# An antibody Fv against an FHA domain-containing protein

The surface this binder covers is mostly loops, with a few strand residues, and it mixes arginines with exposed hydrophobic side chains. It belongs to an FHA domain-containing protein from Pseudomonadota. All structures are predicted, and every effect comes from a computed assessment of the interface rather than a measurement.

Target: MASLSQLVDSVVVTTFEVDKPEVRVGRRADNDIRIDEISVSGHHALIECVANAYLEGTVDYYITDRSSTNGTFVNDLRISDRQRLNSGDRVRIGWNEFRFVDEDESAMEKTAYILD

Starting design: VH: DVQLQESGPSLVKPSQTLSLTCSVTGDINEDDYWSWIRKFPGNRLEYMGYVSYTGITFYNPSLKSRISITRDTSKNQYYLDLNSVTTEDTATYYCANPNLDYWGQGTLVTVSA VL: DIVLTQSPATLSVTPGNSVSLSCRASQSVGQVLHWYQQKSHESPRLLIKYATESVSGIPSRFSGSGSGTDFTLSINSVETEDFGMYFCQQGYTPLFTFGGGTKLEIK

Backbone model:
Amino acid sequence: MASLSQLVDSVVVTTFEVDKPEVRVGRRADNDIRIDEISVSGHHALIECVANAYLEGTVDYYITDRSSTNGTFVNDLRISDRQRLNSGDRVRIGWNEFRFVDEDESAMEKTAYILD
Amino acid sequence: DVQLQESGPSLVKPSQTLSLTCSVTGDINEDDYWSWIRKFPGNRLEYMGYVSYTGITFYNPSLKSRISITRDTSKNQYYLDLNSVTTEDTATYYCANPNLDYWGQGTLVTVSA
Amino acid sequence: DIVLTQSPATLSVTPGNSVSLSCRASQSVGQVLHWYQQKSHESPRLLIKYATESVSGIPSRFSGSGSGTDFTLSINSVETEDFGMYFCQQGYTPLFTFGGGTKLEIK
Repeated sequence: MASLSQLVDSVVVTTFEVDKPEVRVGRRADNDIRIDEISVSGHHALIECVANAYLEGTVDYYITDRSSTNGTFVNDLRISDRQRLNSGDRVRIGWNEFRFVDEDESAMEKTAYILD
Repeated sequence: DVQLQESGPSLVKPSQTLSLTCSVTGDINEDDYWSWIRKFPGNRLEYMGYVSYTGITFYNPSLKSRISITRDTSKNQYYLDLNSVTTEDTATYYCANPNLDYWGQGTLVTVSA
Repeated sequence: DIVLTQSPATLSVTPGNSVSLSCRASQSVGQVLHWYQQKSHESPRLLIKYATESVSGIPSRFSGSGSGTDFTLSINSVETEDFGMYFCQQGYTPLFTFGGGTKLEIK
């Protein structure tokens, strides 16, 4: 399971599930994650869930900026191309800060370590 | 591309309201918001606030009791009202687009008796 | 408020030499730091966006670096047309703020 938790002053105020192959992010009501805040473009970003070719039953997550006015940032770096999201990444959409969590990524890492 | 132009009086008396208009031409969309910035004598820039295409505002807290930013989207005009001005409000006033990459030419407003 | 401190306040340079202008933020602004030039009787002109990204129509002698709190505008081989005021601006969060400026003057 993956989620995108909105942060205000480092405090989680809202959590959104990332539970579809394509999760649209934007200010308009037709997005899957709606952020109704002026710095967010009507159709701001896209999060994709892609089946991992090497680890059956796992997915990789990517984010793309959809030509937004105020940009999309991962770990303080403005993205220009499709960007891989890792658990714990900080995502900024316009002026809004989020934390991305992929519980399956963390669980798979623990399992691989134990089997060693 | 967009073009912006400020207009309004160049002289305002203390205690009166400073009223300026920003006229915008070019590409405008629903994501746009329009900013007012001023430059004081001595080259200090101050962000005053914005109004969105849909009418949502943000105001600099230091101005919040005195400032109003409004719009008329049918005319593509954006308005600044600053109440109860003093000589400390003497500045060049600019309007600008969301990313502050297009600015108007600026208008000097002098506040004096 | 996020305070942007620019240094030096004034920089005298002989045309052809290179210079660096500093902007320090009181807290992290990530990459959302922009640089402007303002010549006498002109409006501010955007030189560098998002700390490092070039702007169409700006000479390649202008470049930016930094992230977080420490930012630099570099002008390689200064030309006489480059004199004027230079401002940094953070767009990370409202209230947006500007640095106090650096005056670049021809020596």

Binder residues are marked VH or VL and numbered sequentially along each chain. Each variant is made from, and compared with, the working design, the best so far.

## The VH loops and VL Glu53

Q: Does VH N99A disrupt the binder's association with the target?

A: No, predicted association is about the same. Asn99, in CDR-H3, rests against target Thr69 and hydrogen-bonds to its backbone, while alanine makes no steady contact. That bond appears dispensable, but the replacement brings no gain and is not kept.

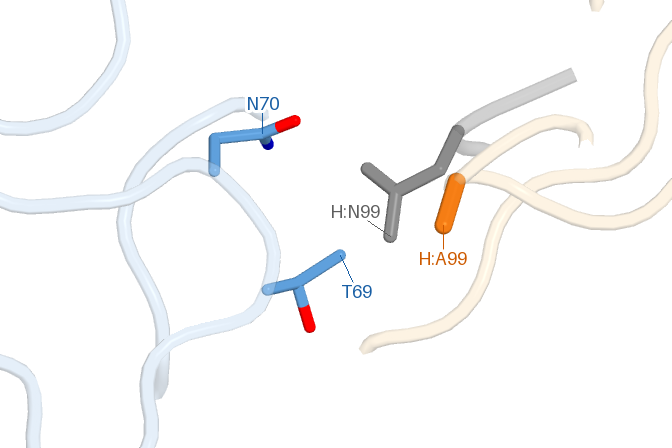
VH N99A beside target Thr69 and Asn70, with the old side chain gray, the new one orange and target residues blue. In every panel, a dashed line is a polar contact in that particular model; the discussion ignores those that don't recur across predictions.

Q: Briefly, what do VH Y33W and VL E53W together do to binding?

A: They greatly impair predicted binding. VH Tyr33, in CDR-H1, lies against target Ile38 and Trp95 and hydrogen-bonds to Asn70. VL Glu53, in CDR-L2, forms a salt bridge with target Arg78. Tryptophans remove the hydroxyl and the charge while adding bulk. The variant cannot be placed confidently on the target, and either replacement could be responsible.

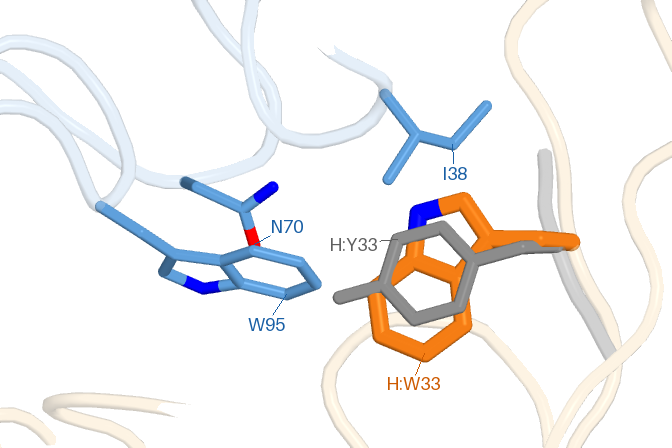
VH Y33W with target Ile38, Asn70 and Trp95.

## CDR-L2 and CDR-L3

Q: Do VL Y50F and VL P94E make this binder stickier?

A: Yes, it is predicted to be stickier, and both enter the working design. VL Tyr50 lies against target Phe73 and Arg78; phenylalanine keeps these neighbours and adds Asn70, so the hydroxyl seems unnecessary. VL Glu94 touches target Trp95 as proline did, although it brings a like charge near Glu37. Elsewhere, the VL Gly91 backbone gains a hydrogen bond to target Trp95, while VH Tyr33 loses its bond to Asn70. Neither replacement can be credited alone.

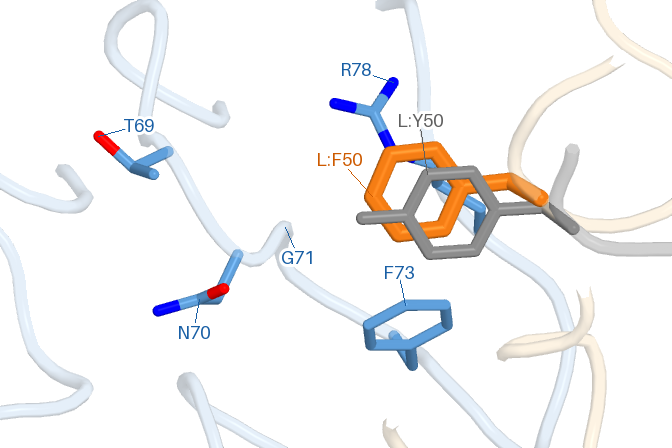
VL Y50F among target Asn70, Gly71, Phe73 and Arg78.

Q: Do VL F50Q and VL T93M help the binder hold the target?

A: No, predicted binding is far worse, and the model settles on no reliable arrangement. Glutamine replaces the ring that meets target Asn70, Phe73 and Arg78 with a flexible polar chain. VL Thr93 only grazes target Trp95, which makes the lost ring the likelier cause, though methionine may contribute.

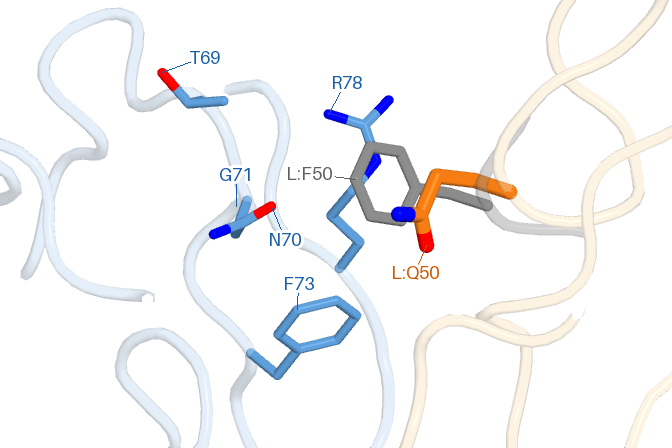
VL F50Q among target Asn70, Gly71, Phe73 and Arg78.

Q: Is it correct to say that the VL T93Q variant outperforms the working design?

A: No, predicted binding is on par. Glutamine, like threonine, only brushes target Trp95, suggesting that this CDR-L3 side chain contributes little. Threonine stays.

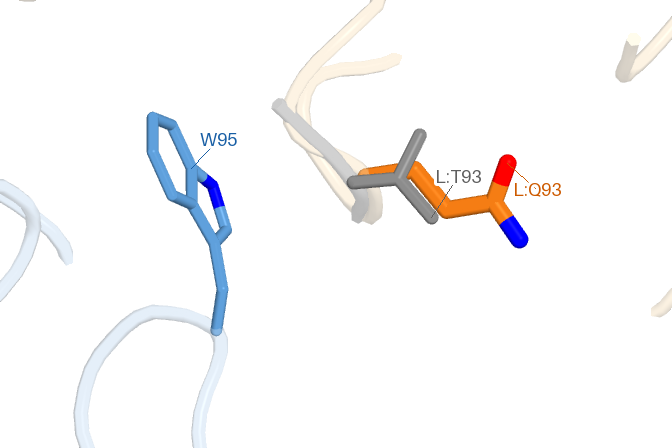
VL T93Q near target Trp95.

Q: Do VL E53W and VL G91S disrupt association?

A: Yes, predicted association is severely disrupted. VL Trp53 lies against target Arg78 and Ser80 but cannot form glutamate's salt bridge. VL Ser91 preserves glycine's backbone hydrogen bond to target Trp95. The lost charge pair is a plausible cause, and fits the earlier variant containing E53W, but serine might also strain CDR-L3.

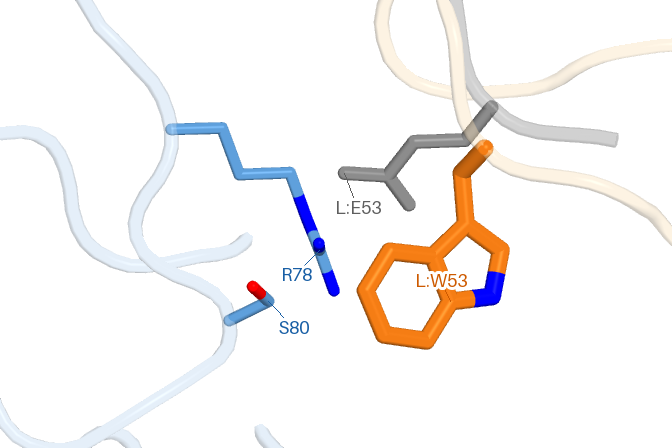
VL E53W with target Arg78 and Ser80.

## Around the target's arginines

Q: How do VH D31E and VL S28D affect binding?

A: They impair predicted binding. VH Asp31, in CDR-H1, forms salt bridges with target Arg27 and Arg28. The longer glutamate keeps the bridge to Arg28 and the hydrogen bonds to Arg27 and the Gly42 backbone, but loses the bridge to Arg27. Meanwhile, VL Ser28 scarcely reaches target Asp76, and aspartate there puts two negative charges close together. Either change could account for the decline.

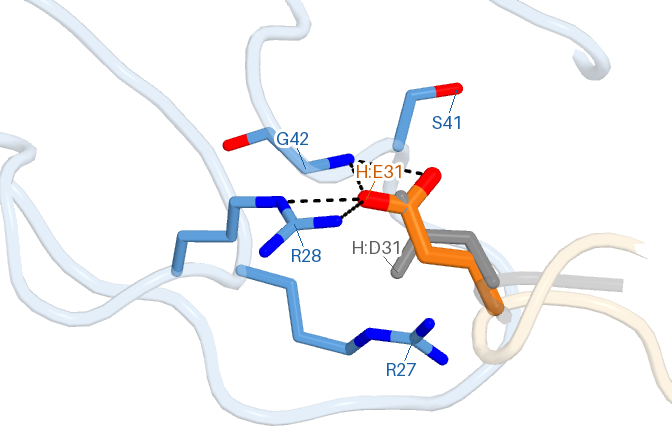
VH D31E with target Arg27, Arg28 and Gly42.

Q: Is the binder stickier with VH S52N and VL Y92R?

A: No, it is predicted to be far less sticky, with no trustworthy placement. VH Ser52, in CDR-H2, sits against target Ile38, where asparagine may be too large. VL Tyr92, in CDR-L3, lies against target Arg92 and hydrogen-bonds to it through both backbone and side chain. Arginine would replace that ring with a positive charge facing another.

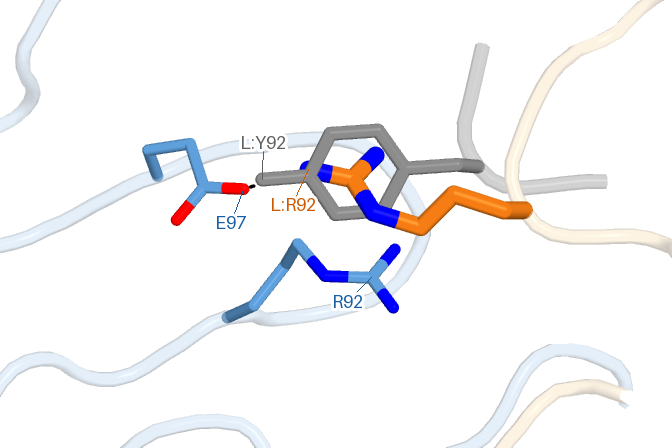
VL Y92R near target Arg92 and Glu97.

Q: Does binding go up with VL E53D and VL Y92K?

A: No, predicted binding drops sharply, and the complex is again uncertain. Aspartate retains the charge of VL Glu53 but may fall short of target Arg78. Lysine removes the ring of VL Tyr92 and could repel target Arg92. The two effects cannot be separated.

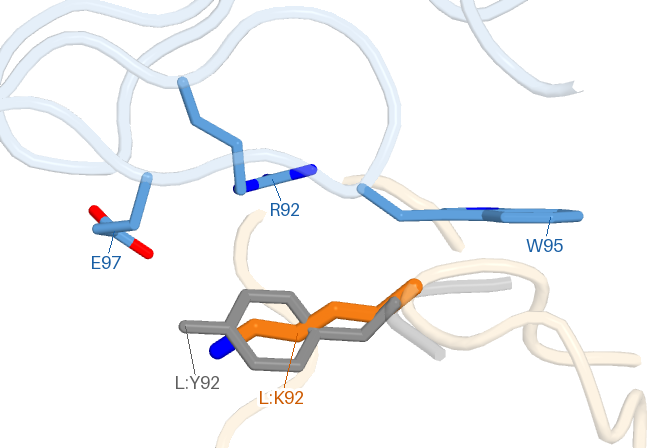
VL Y92K near target Arg92, Trp95 and Glu97.

Q: Can we say that the variant with VH D31G and VL E53L outperforms the working design?

A: No, it is predicted to underperform by a wide margin. Glycine removes the carboxylate that pairs with target Arg27 and Arg28, and leucine removes the one that pairs with Arg78. No dependable bound structure emerges, plausibly because two separate regions lose their charge partners at once.

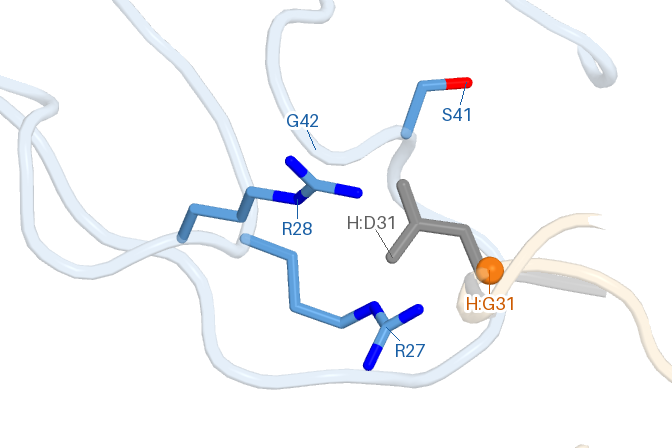
VH D31G, laid onto the earlier design's pose, with target Arg27, Arg28 and Gly42.

Q: Is association disrupted by VH N29S and VL Y92Q?

A: Yes, predicted association suffers greatly, and the binder's position is unresolved. VH Asn29 has no steady target contact, though it could help shape CDR-H1. VL Tyr92 loses its ring against target Arg92, this time to a neutral side chain. Repulsion therefore cannot explain every result at this position. Loss of the tyrosine fits all three, although each comes with a second replacement.

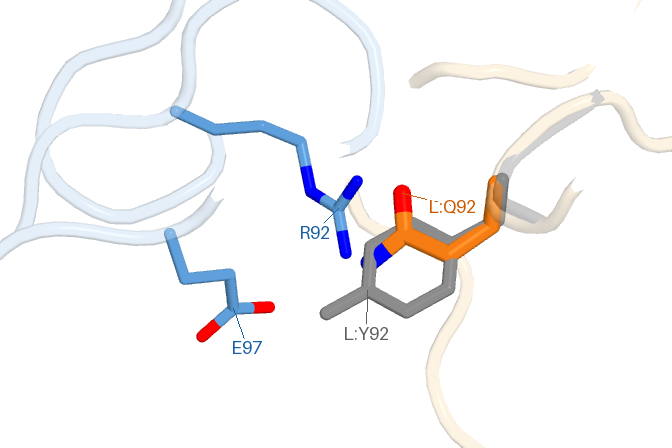
VL Y92Q near target Arg92 and Glu97.

## CDR-L1

Q: In brief, what does VL Q31V do to binding?

A: It impairs predicted binding. VL Gln31 lies against target Leu77 and hydrogen-bonds to the Arg78 backbone. Valine, shorter and nonpolar, gives up both and touches Phe73 instead, while VH Asn99 loses contact with target Thr69. This single replacement suggests that glutamine's reach and amide are worth more here than a small hydrophobic contact.

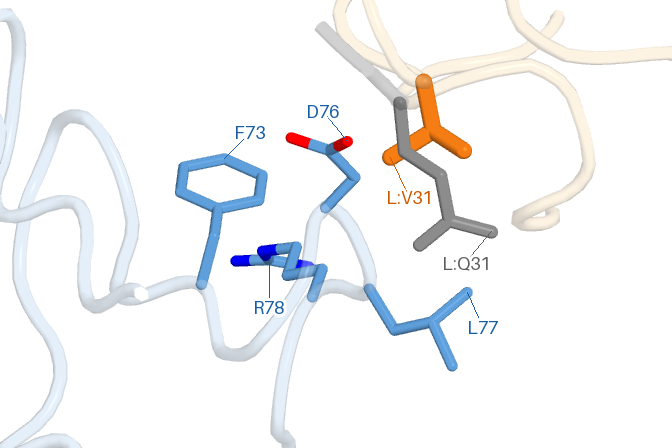
VL Q31V with target Phe73, Leu77 and Arg78.

Q: Does VL V32N make the binder stickier?

A: Yes, the prediction is stickier, and Asn32 joins the working design. Asparagine rests on target Phe73 just as valine does, so its own contacts do not explain the gain. Around it, VH Tyr33 regains its hydrogen bond to target Asn70, VL Gln31 settles against Arg78, and VL Phe50 reaches Gly71. VL Glu53 loses some close contact with Arg78 but keeps the salt bridge. The replacement may work by adjusting how the surrounding loops sit.

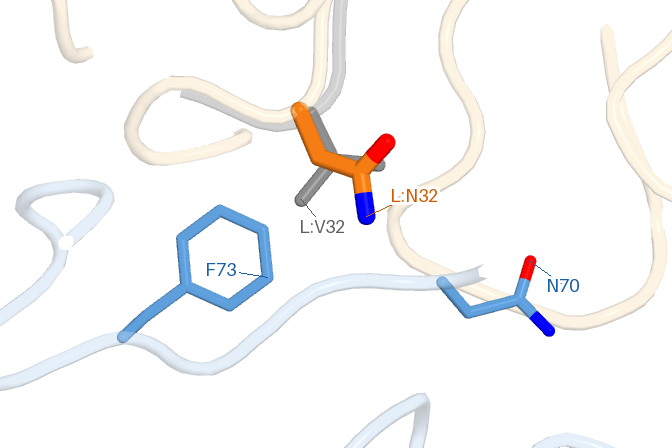
VL V32N with target Asn70 and Phe73.

## CDR-H1 and the CDR3 loops

Q: Does the binder bind better with VH E30D and VH D31E?

A: No, predicted binding stays about the same, and neither is kept. In the current model, VH Glu30 has no steady contact and VH Asp31 pairs with target Arg27. After the swap, both acids pair with Arg28, and Glu31 also hydrogen-bonds to the Gly42 backbone. This patch seems to accept more than one arrangement of negative charge. The earlier decline with D31E may thus owe something to VL S28D, although the backgrounds differ.

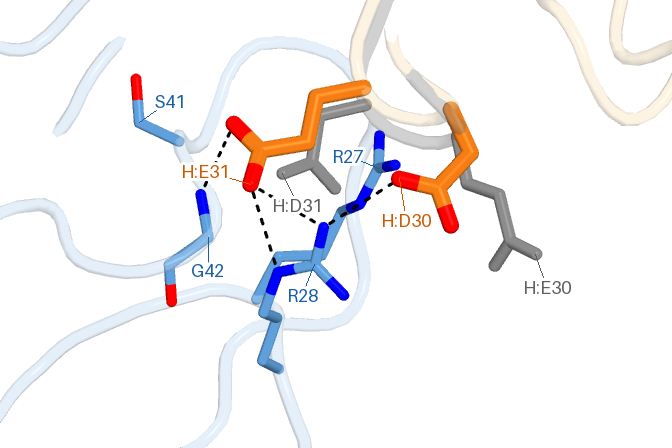
VH E30D and D31E with target Arg27, Arg28 and Gly42.

Q: Would it be fair to say that the variant with VH D101E and VL F96T outperforms the working design?

A: Yes, it is predicted to bind better, and both are carried forward. Neither aspartate nor glutamate at VH 101, in CDR-H3, steadily touches the target. VL Phe96 lies against target Trp95, and threonine gives up that contact. Elsewhere, VH Asp31 regains its hydrogen bond to the target Gly42 backbone. Contacts at the replaced positions do not explain the improvement, and neither replacement is tested alone.

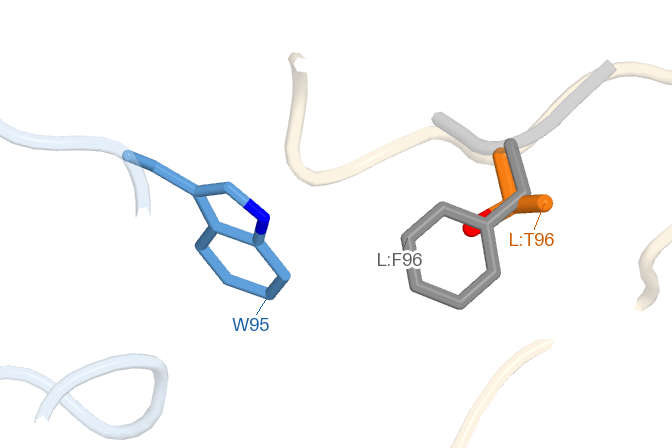
VL F96T near target Trp95.

## The whole interface

This last variant is the best overall, carrying VH D101E and VL V32N, Y50F, P94E and F96T. It is predicted to bind far better than the starting design, and its interface is modelled with confidence.

Final design: VH: DVQLQESGPSLVKPSQTLSLTCSVTGDINEDDYWSWIRKFPGNRLEYMGYVSYTGITFYNPSLKSRISITRDTSKNQYYLDLNSVTTEDTATYYCANPNLEYWGQGTLVTVSA VL: DIVLTQSPATLSVTPGNSVSLSCRASQSVGQNLHWYQQKSHESPRLLIKFATESVSGIPSRFSGSGSGTDFTLSINSVETEDFGMYFCQQGYTELTTFGGGTKLEIK

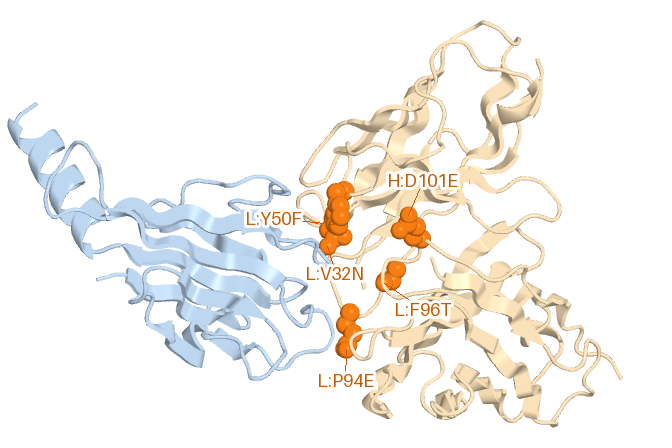
The final complex, with the target pale blue, the binder pale orange and side chains that differ from the start as orange spheres.

The predictions favor a partner for each of the target's interface arginines: an acid at VH 31 for Arg27 and Arg28, glutamate at VL 53 for Arg78, and tyrosine at VL 92 for Arg92. They also favor phenylalanine at VL 50 against target Phe73 and Arg78, glutamine at VL 31 reaching the Arg78 backbone, and asparagine over valine at VL 32. VH Tyr33, Tyr50 and Ser52 cover target Ile38, while VH Tyr50 and VL Gly91 and Glu94 meet Trp95. VH 99 and VL 93 appear more tolerant, and VL 96 need not be aromatic.

The predictions argue against removing those acids, shortening VL Glu53 or Gln31, replacing the rings at VL 50 and 92 with flexible polar chains, enlarging VH Tyr33 or Ser52, and placing an acid beside target Asp76. Apart from the one on VL Gln31, these cautions rest on paired replacements and remain inferences.